# Helical contacts with an acidic, partly aromatic surface

A surface that mixes carboxylates with aromatic rings and exposed backbone poses a problem of balance. Charged groups are costly to strip of water, nonpolar groups benefit from cover, and backbone needs precisely placed hydrogen-bond partners. The site considered here, on an FeS cluster biogenesis domain-containing protein, presents all three to a 78-residue minibinder.

Target sequence: MQIHFDEGATEKIQPHLGDDKKLLLTFEDGVGPYSQHAMIHMQVQFSLNVVKASDPATDYDTEIDSNLGPILIKGYSQEDLNAHMNVHFNKTLNTLVLSGDGGDIDTNMGFIDFTEANGVRNNPAR

Starting binder: SELEARHRREAEILDAFLVKLVARFARRNLYDRALYVLQRHYEEARAEGNEAKMAVVRRFLARVARMREEWRRREGLQ

Folding the sequences together gives this model.
């Protein structure tokens, strides 16, 4: 299972990466510290998250390959994913699009860097 | 108390969310997966000491268990 980030998506994501960080693909089921804002609207299935390498990832038990390095996922979310996936940046809509072998998986995938001051780890409204 | 009021508001938000989440799993007959996710929600609510959320999740656990049993009976009538 692997994800390819196109040039536009890479430009959005790469500045957030680093040796002290890890990349997560979060199924928005409300479980864990990184599933935020999706609880209010179940329109978005996934979000891409950057966290510190030392941050907890209890439910992220499966690793997948990408051109931006390893990505951790909730293993049970694989039923909504494909063996070969792409992340495309739609410049017209200013959105990330996750797609796979069968077409679009999430046409408005979130991106949150939880290592930044505005990245919210604990949203009380969840 | 103020803490109890906050916990109740959070539980109401979780209730609304779980209505939609369970419906999506049920449409695909993914009852075991729904129960697993609900158990994780329960464990997190318990770790927070949020009794209102725990009560919400217990109701959904019971509901999904009944849905799974009914689904199994329908499949077993073939």
């Amino acid at each position: 299972m692997q994800i390819h980030f196109d040039e536009g998506a890479t430009e959005k994501i790469q500045p957030h990466l680093g040796d002290d960080k890890k990349l997560l693909l979060t199924f928005e089921d409300g479980v864990g510290p990184y599933s935020q804002h999706a609880m209010i609207h179940m329109q978005v299935q996934f979000s891409l998250n950057v966290v510190k390498a030392s941050d907890p990832a209890t439910d992220y038990d499966t690793e997948i390959d990408s051109n931006l390095g390893p990505i951790l996922i909730k293993g049970y979310s694989q039923e909504d994913l494909n063996a070969h996936m792409n992340v495309h940046f739609n410049k017209t809509l200013n959105t990330l699009v996750l797609s796979g072998d069968g077409g679009d998986i999430d046409t408005n995938m979130g991106f949150i860097d939880f290592t930044e001051a505005n990245g919210v780890r604990n949203n009380p409204a969840r | 108390s103020e803490l109890e009021a906050r916990h109740r508001r959070e539980a109401e938000i979780l209730d609304a969310f779980l209505v939609k989440l369970v419906a999506r799993f049920a449409r695909r007959n993914l009852y075991d997966r729904a129960l697993y996710v609900l158990q994780r929600h329960y464990e997190e609510a318990r770790a927070e000491g949020n009794e209102a959320k725990m009560a919400v999740v217990r109701r959904f656990l019971a509901r999904v268990a009944r849905m799974r049993e009914e689904w199994r009976r329908r499949e077993g009538l073939q």

All structures and binding effects described here are predicted by computation, and none is measured. The binder meets the target with two helices joined by a loop. Each step makes one mutation in the running best and is compared with it.

## Opposite the target's Tyr76 and Glu79

The first step, Y36H in helix 2, is classified as affinity-enhancing in the prediction. Histidine rests against the target's Tyr76, as tyrosine does. Elsewhere, the binder's Phe17 and Leu21 gain contact with target Ile40, while its Arg33 loses a hydrogen bond to the Tyr76 backbone. The local contact does not explain the gain. His36 is carried forward.

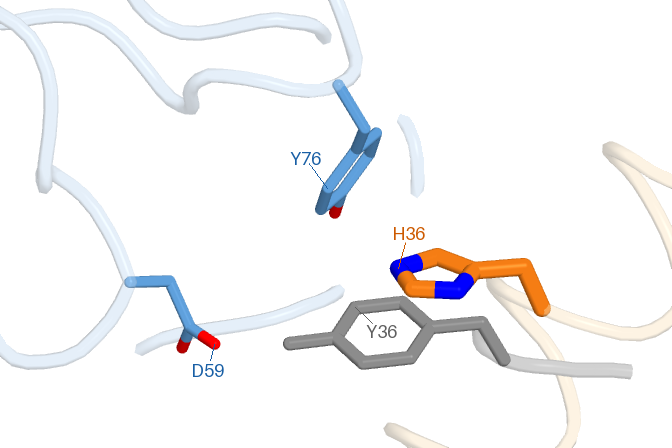
Y36H beside target Asp59 and Tyr76, with the old side chain gray, the new one orange and target residues blue. Dashes in these pictures mark polar contacts in a single prediction; the description keeps to bonds found in a majority of the models.

For R33L, also in helix 2, the binding outlook is likely positive. Arginine forms salt bridges with the target's Glu79 and Asp80. Leucine gives these up, still touches Glu79, and adds contact with the target's Phe27 and Tyr76. Covering two rings plausibly pays more than ion pairs that must compete with water. Leu33 joins the running best.

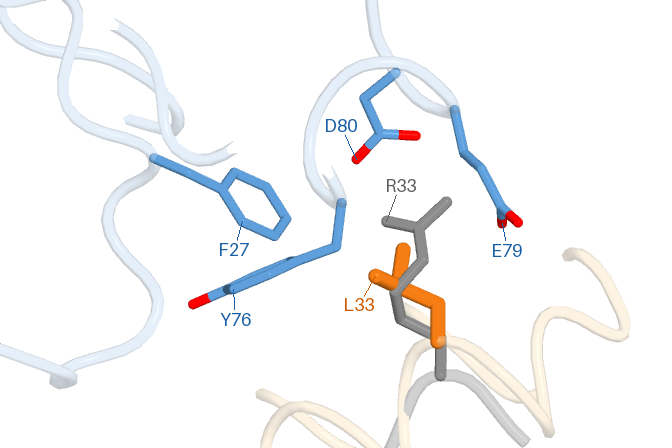
R33L with target Phe27, Tyr76, Glu79 and Asp80.

L30F, in the binder's loop, moves predicted binding in neither direction. Both side chains merely graze the target's Glu79 and Asp80, so the larger ring apparently finds nothing more to cover. Leucine stays.

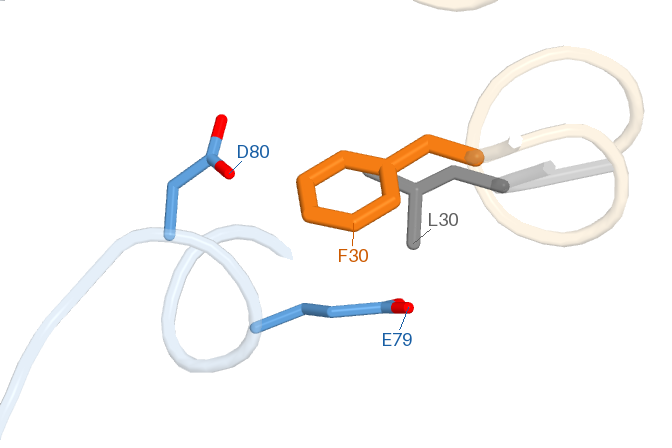
L30F near target Glu79 and Asp80.

L33A is classified as affinity-reducing in the model. Alanine cannot maintain leucine's contacts with the target's Phe27, Tyr76 and Glu79, and the binder shifts. Its Arg28 gains a hydrogen bond to the Glu79 backbone, but its Phe17 loses target His37 and Ile40, and its Lys20 also loses Ile40. A methyl group seems too small to seat the helix, and Leu33 is retained.

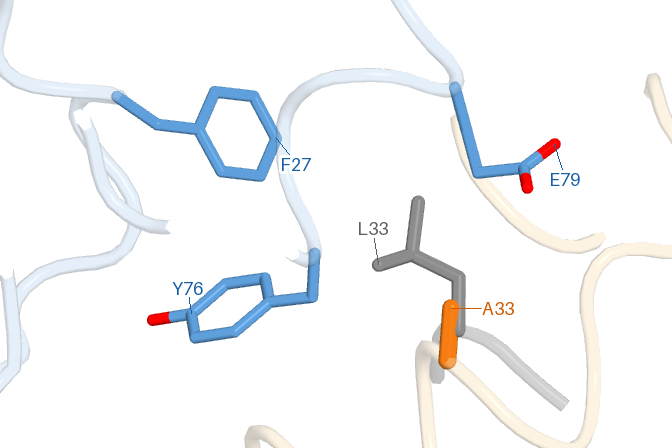
L33A with target Phe27, Tyr76 and Glu79.

The outlook for L33W is likely neutral. Tryptophan keeps leucine's three partners and also reaches the target's Ser77 and Asp80, while binder Arg24 picks up target Ile40. Once the aromatic patch is covered, extra bulk over its polar rim appears to add little. The running best is unchanged.

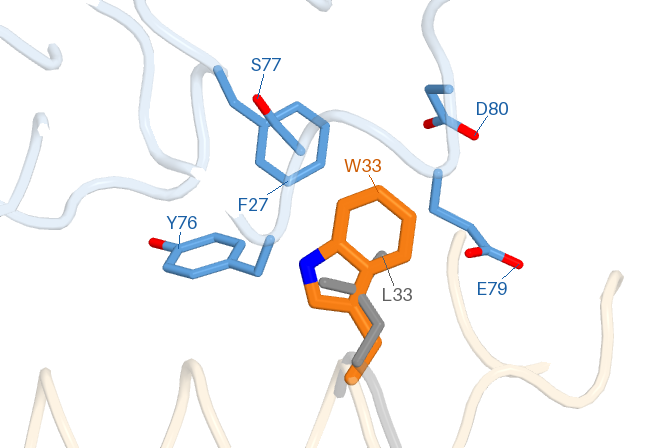
L33W with target Phe27, Tyr76, Ser77, Glu79 and Asp80.

## Along the face of helix 2

H41N sends predicted binding sharply downward. The binder's histidine hydrogen-bonds to the backbone of target Asp29 and lies against Gly30 and Val31 in the same loop. With asparagine, the binder cannot be placed reliably. The amide can form hydrogen bonds too, but probably lacks the reach and ring surface to do both jobs. His41 stays.

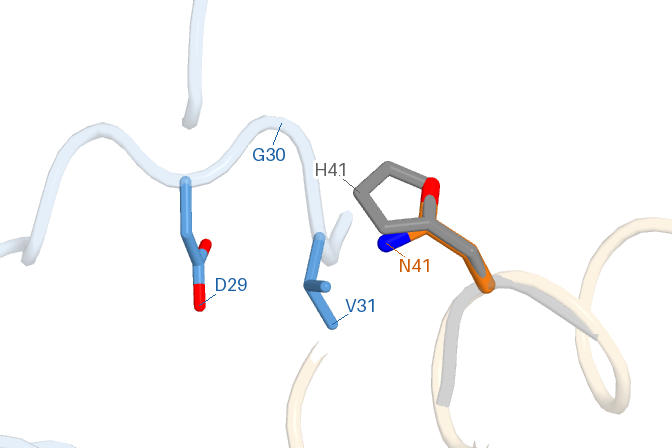
H41N laid onto the earlier design's pose, with target Asp29, Gly30 and Val31.

H36D is computed to be strongly affinity-reducing. Histidine touches the target's Tyr76, whereas aspartate holds no lasting contact. Losing the ring and bringing a negative charge toward an acidic surface may both contribute. His36 is kept.

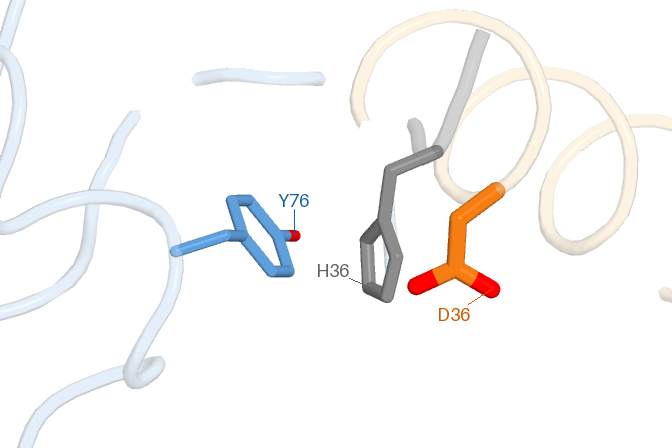
H36D beside target Tyr76.

R40N has a likely negative binding outlook. Arginine lies along the target's Val31 and forms a salt bridge with its Asp59. Asparagine preserves only the Val31 contact, which points to the missing ion pair as the cost. The mutation is dropped.

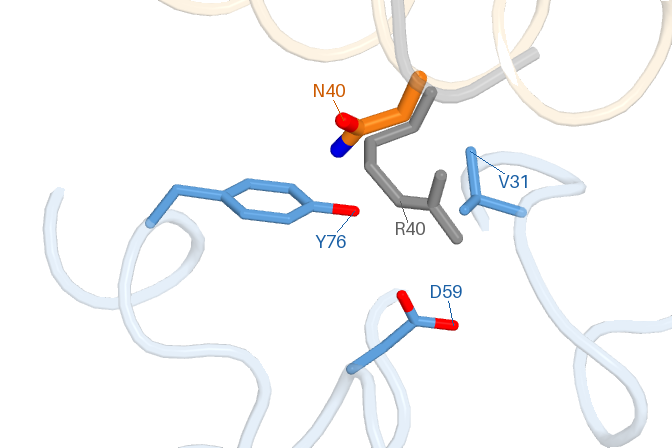
R40N with target Val31, Asp59 and Tyr76.

With R40L, the expected direction of binding is steeply downward. No dependable arrangement of the complex emerges, so leucine's contacts are unknown. Like asparagine, it cannot form a salt bridge with target Asp59, and a wholly nonpolar group may be even less welcome beside that carboxylate. Arg40 remains.

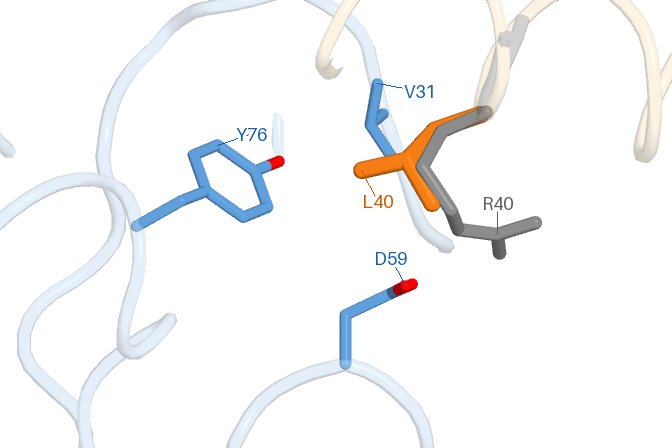
R40L laid onto the earlier design's pose, with target Val31, Asp59 and Tyr76.

## The middle of helix 1 and the connecting loop

The prediction classes F17Q, in helix 1, as affinity-reducing. Phenylalanine spans the target's Asp29, Gly30, His37 and Ile40, while glutamine touches only its Ala38. The binder shifts, parting its Lys20 from target His41 and its Leu33 from target Phe27, although its Arg28 gains a hydrogen bond to the backbone of target Glu79. The broad ring seems to steady the whole interface, and it is retained.

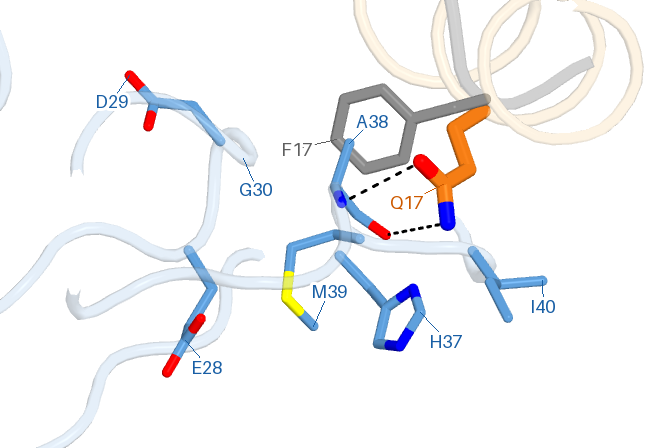
F17Q among target residues including Asp29, Gly30, His37, Ala38 and Ile40.

For L30K, in the loop, the binding outlook is likely positive. Where leucine only brushes the target's Glu79 and Asp80, lysine lies against Glu79 and forms a salt bridge with it. Since phenylalanine brings no gain here, a flexible, positively charged side chain appears to suit this acidic edge better than nonpolar bulk. Lys30 enters the running best.

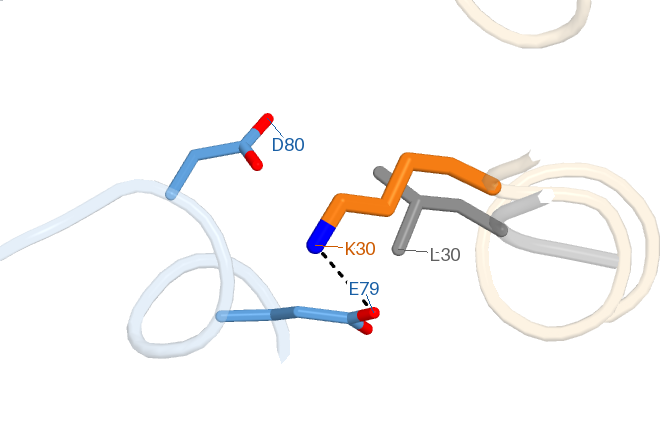
L30K near target Glu79 and Asp80.

L21Q, in helix 1, leaves modelled binding about level. Leucine's packing against the target's Asp29 and Ile40 gives way to a hydrogen bond with the backbone of its Glu28. Binder Phe17 also loses Ile40, and binder Lys20 loses target His41. The new bond may offset these losses, but Leu21 stays.

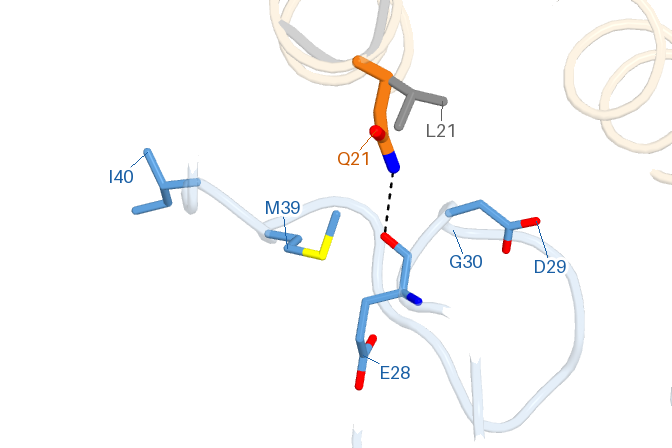
L21Q with target Glu28, Asp29, Gly30, Met39 and Ile40.

## The flanks of the interface

H36Y, which restores the original residue in helix 2, is classified as affinity-neutral in the model. Either ring leans on the target's Tyr76. Histidine's earlier advantage does not show now that the binder carries Leu33 and Lys30, and the contacts do not say why. The running best keeps His36.

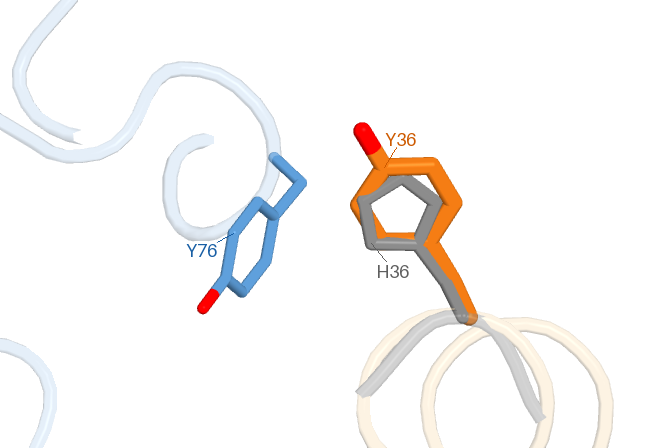
H36Y beside target Tyr76.

Farther along helix 2, E44V has a strongly negative predicted outlook. Glutamate touches the target's Val31 and hydrogen-bonds to the backbone of its Gly32, despite the like charge of target Asp59 nearby. Valine makes no stable contact, and the binder moves: its Phe17 leaves target His37 and Ile40, and its Lys20 loses the hydrogen bond to target His41. Glutamate's hold on the loop seems to outweigh any repulsion, and Glu44 is kept.

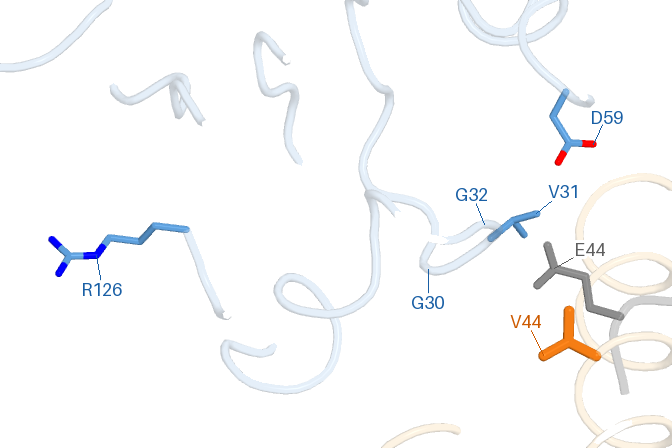
E44V with target Gly30, Val31, Gly32, Asp59 and Arg126.

I13F, in helix 1, gives no clear change in computed binding. Isoleucine scarcely reaches the target's His37 and Arg126, while phenylalanine settles against Arg126. That residue ends the target chain and may be too mobile to offer much. Ile13 remains.

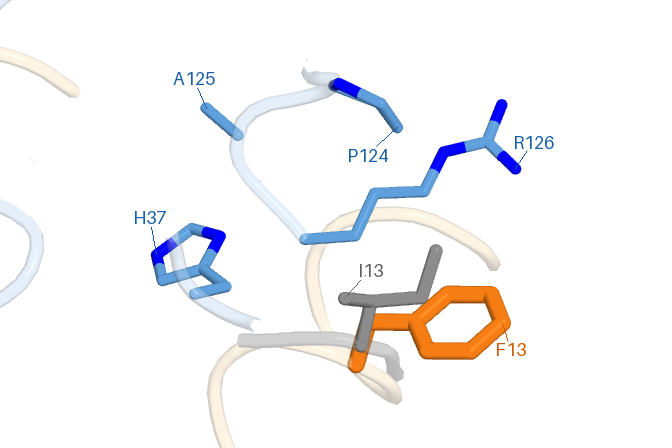
I13F with target His37, Pro124, Ala125 and Arg126.

## Helix 1 beside the loop

F25D is predicted to be strongly affinity-reducing. Phenylalanine meets the target's Phe27, but aspartate finds no steady partner. The binder shifts, separating its Phe17 from target Gly30 and His37, and its Lys20 from target Ile40. A carboxylate is presumably a poor cover for an aromatic ring on an already acidic surface. Phe25 stays.

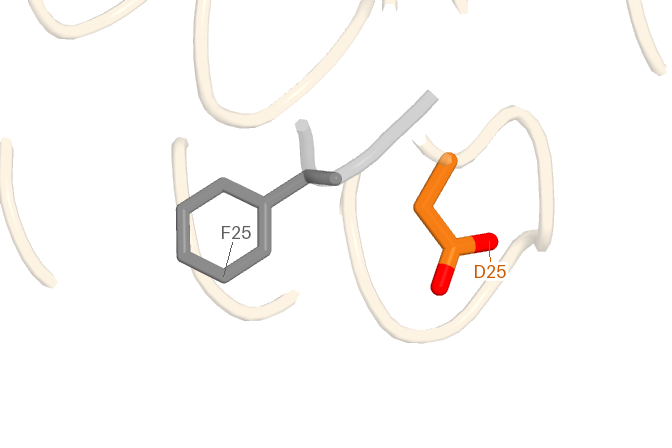
F25D with the old binder laid onto the new pose and no target residue close enough to be drawn.

The modelled binding outlook for R28H is strongly negative. Arginine forms a salt bridge with the target's Asp80, while the histidine variant has no reliable placement. Shorter and mostly uncharged at neutral pH, histidine probably cannot replace that link. Arg28 is retained.

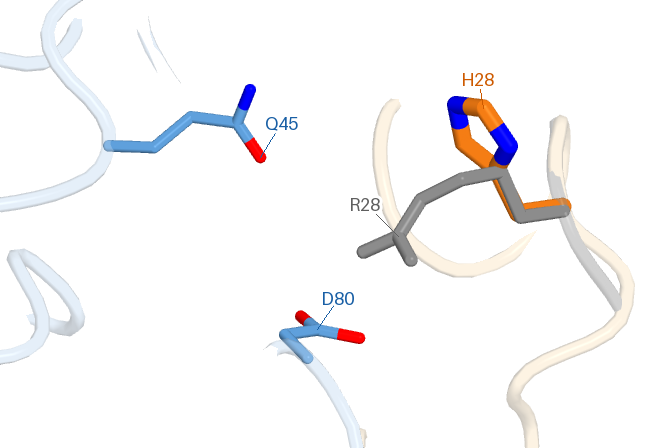
R28H laid onto the earlier design's pose, with target Gln45 and Asp80.

## The interface as a whole

The best design carries Y36H, R33L and L30K. It is predicted to bind far better than the starting binder, with a confidently modelled interface.

Final binder: SELEARHRREAEILDAFLVKLVARFARRNKYDLALHVLQRHYEEARAEGNEAKMAVVRRFLARVARMREEWRRREGLQ

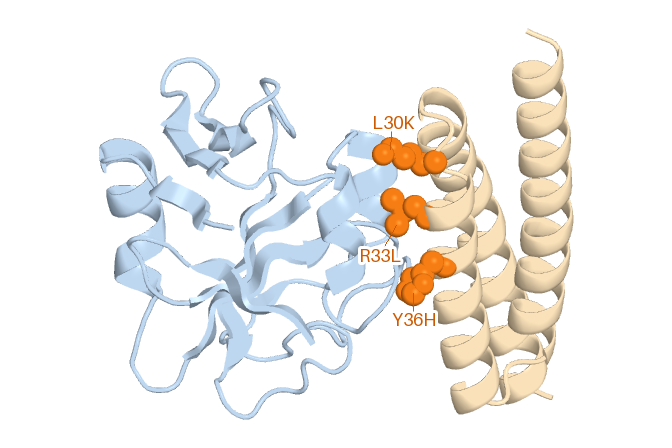
The final complex, with the target pale blue, the binder pale orange and the side chains that differ from the start as orange spheres.

The predictions favor nonpolar cover for the target's rings and positive charge opposite its Asp59, Glu79 and Asp80. The binder's Phe25 and Leu33 cover the patch formed by target Phe27 and Tyr76, while its Phe17 spans Asp29, Gly30, His37 and Ile40. At binder position 33, leucine or tryptophan is preferred to arginine or alanine, and position 36 accepts a histidine or tyrosine ring. The binder's long, basic Arg40, Lys30 and Arg28 pair with target Asp59, Glu79 and Asp80, respectively. Its His41 and Glu44 supply hydrogen bonds to the target's loop backbone.

The predictions argue against aspartate at binder positions 25 and 36, glutamine at 17, and the shorter replacements tried for Arg28, Arg40, His41 and Glu44. Added aromatic bulk at positions 13, 30 and 33 is tolerated, as is glutamine at 21, but none brings a predicted gain.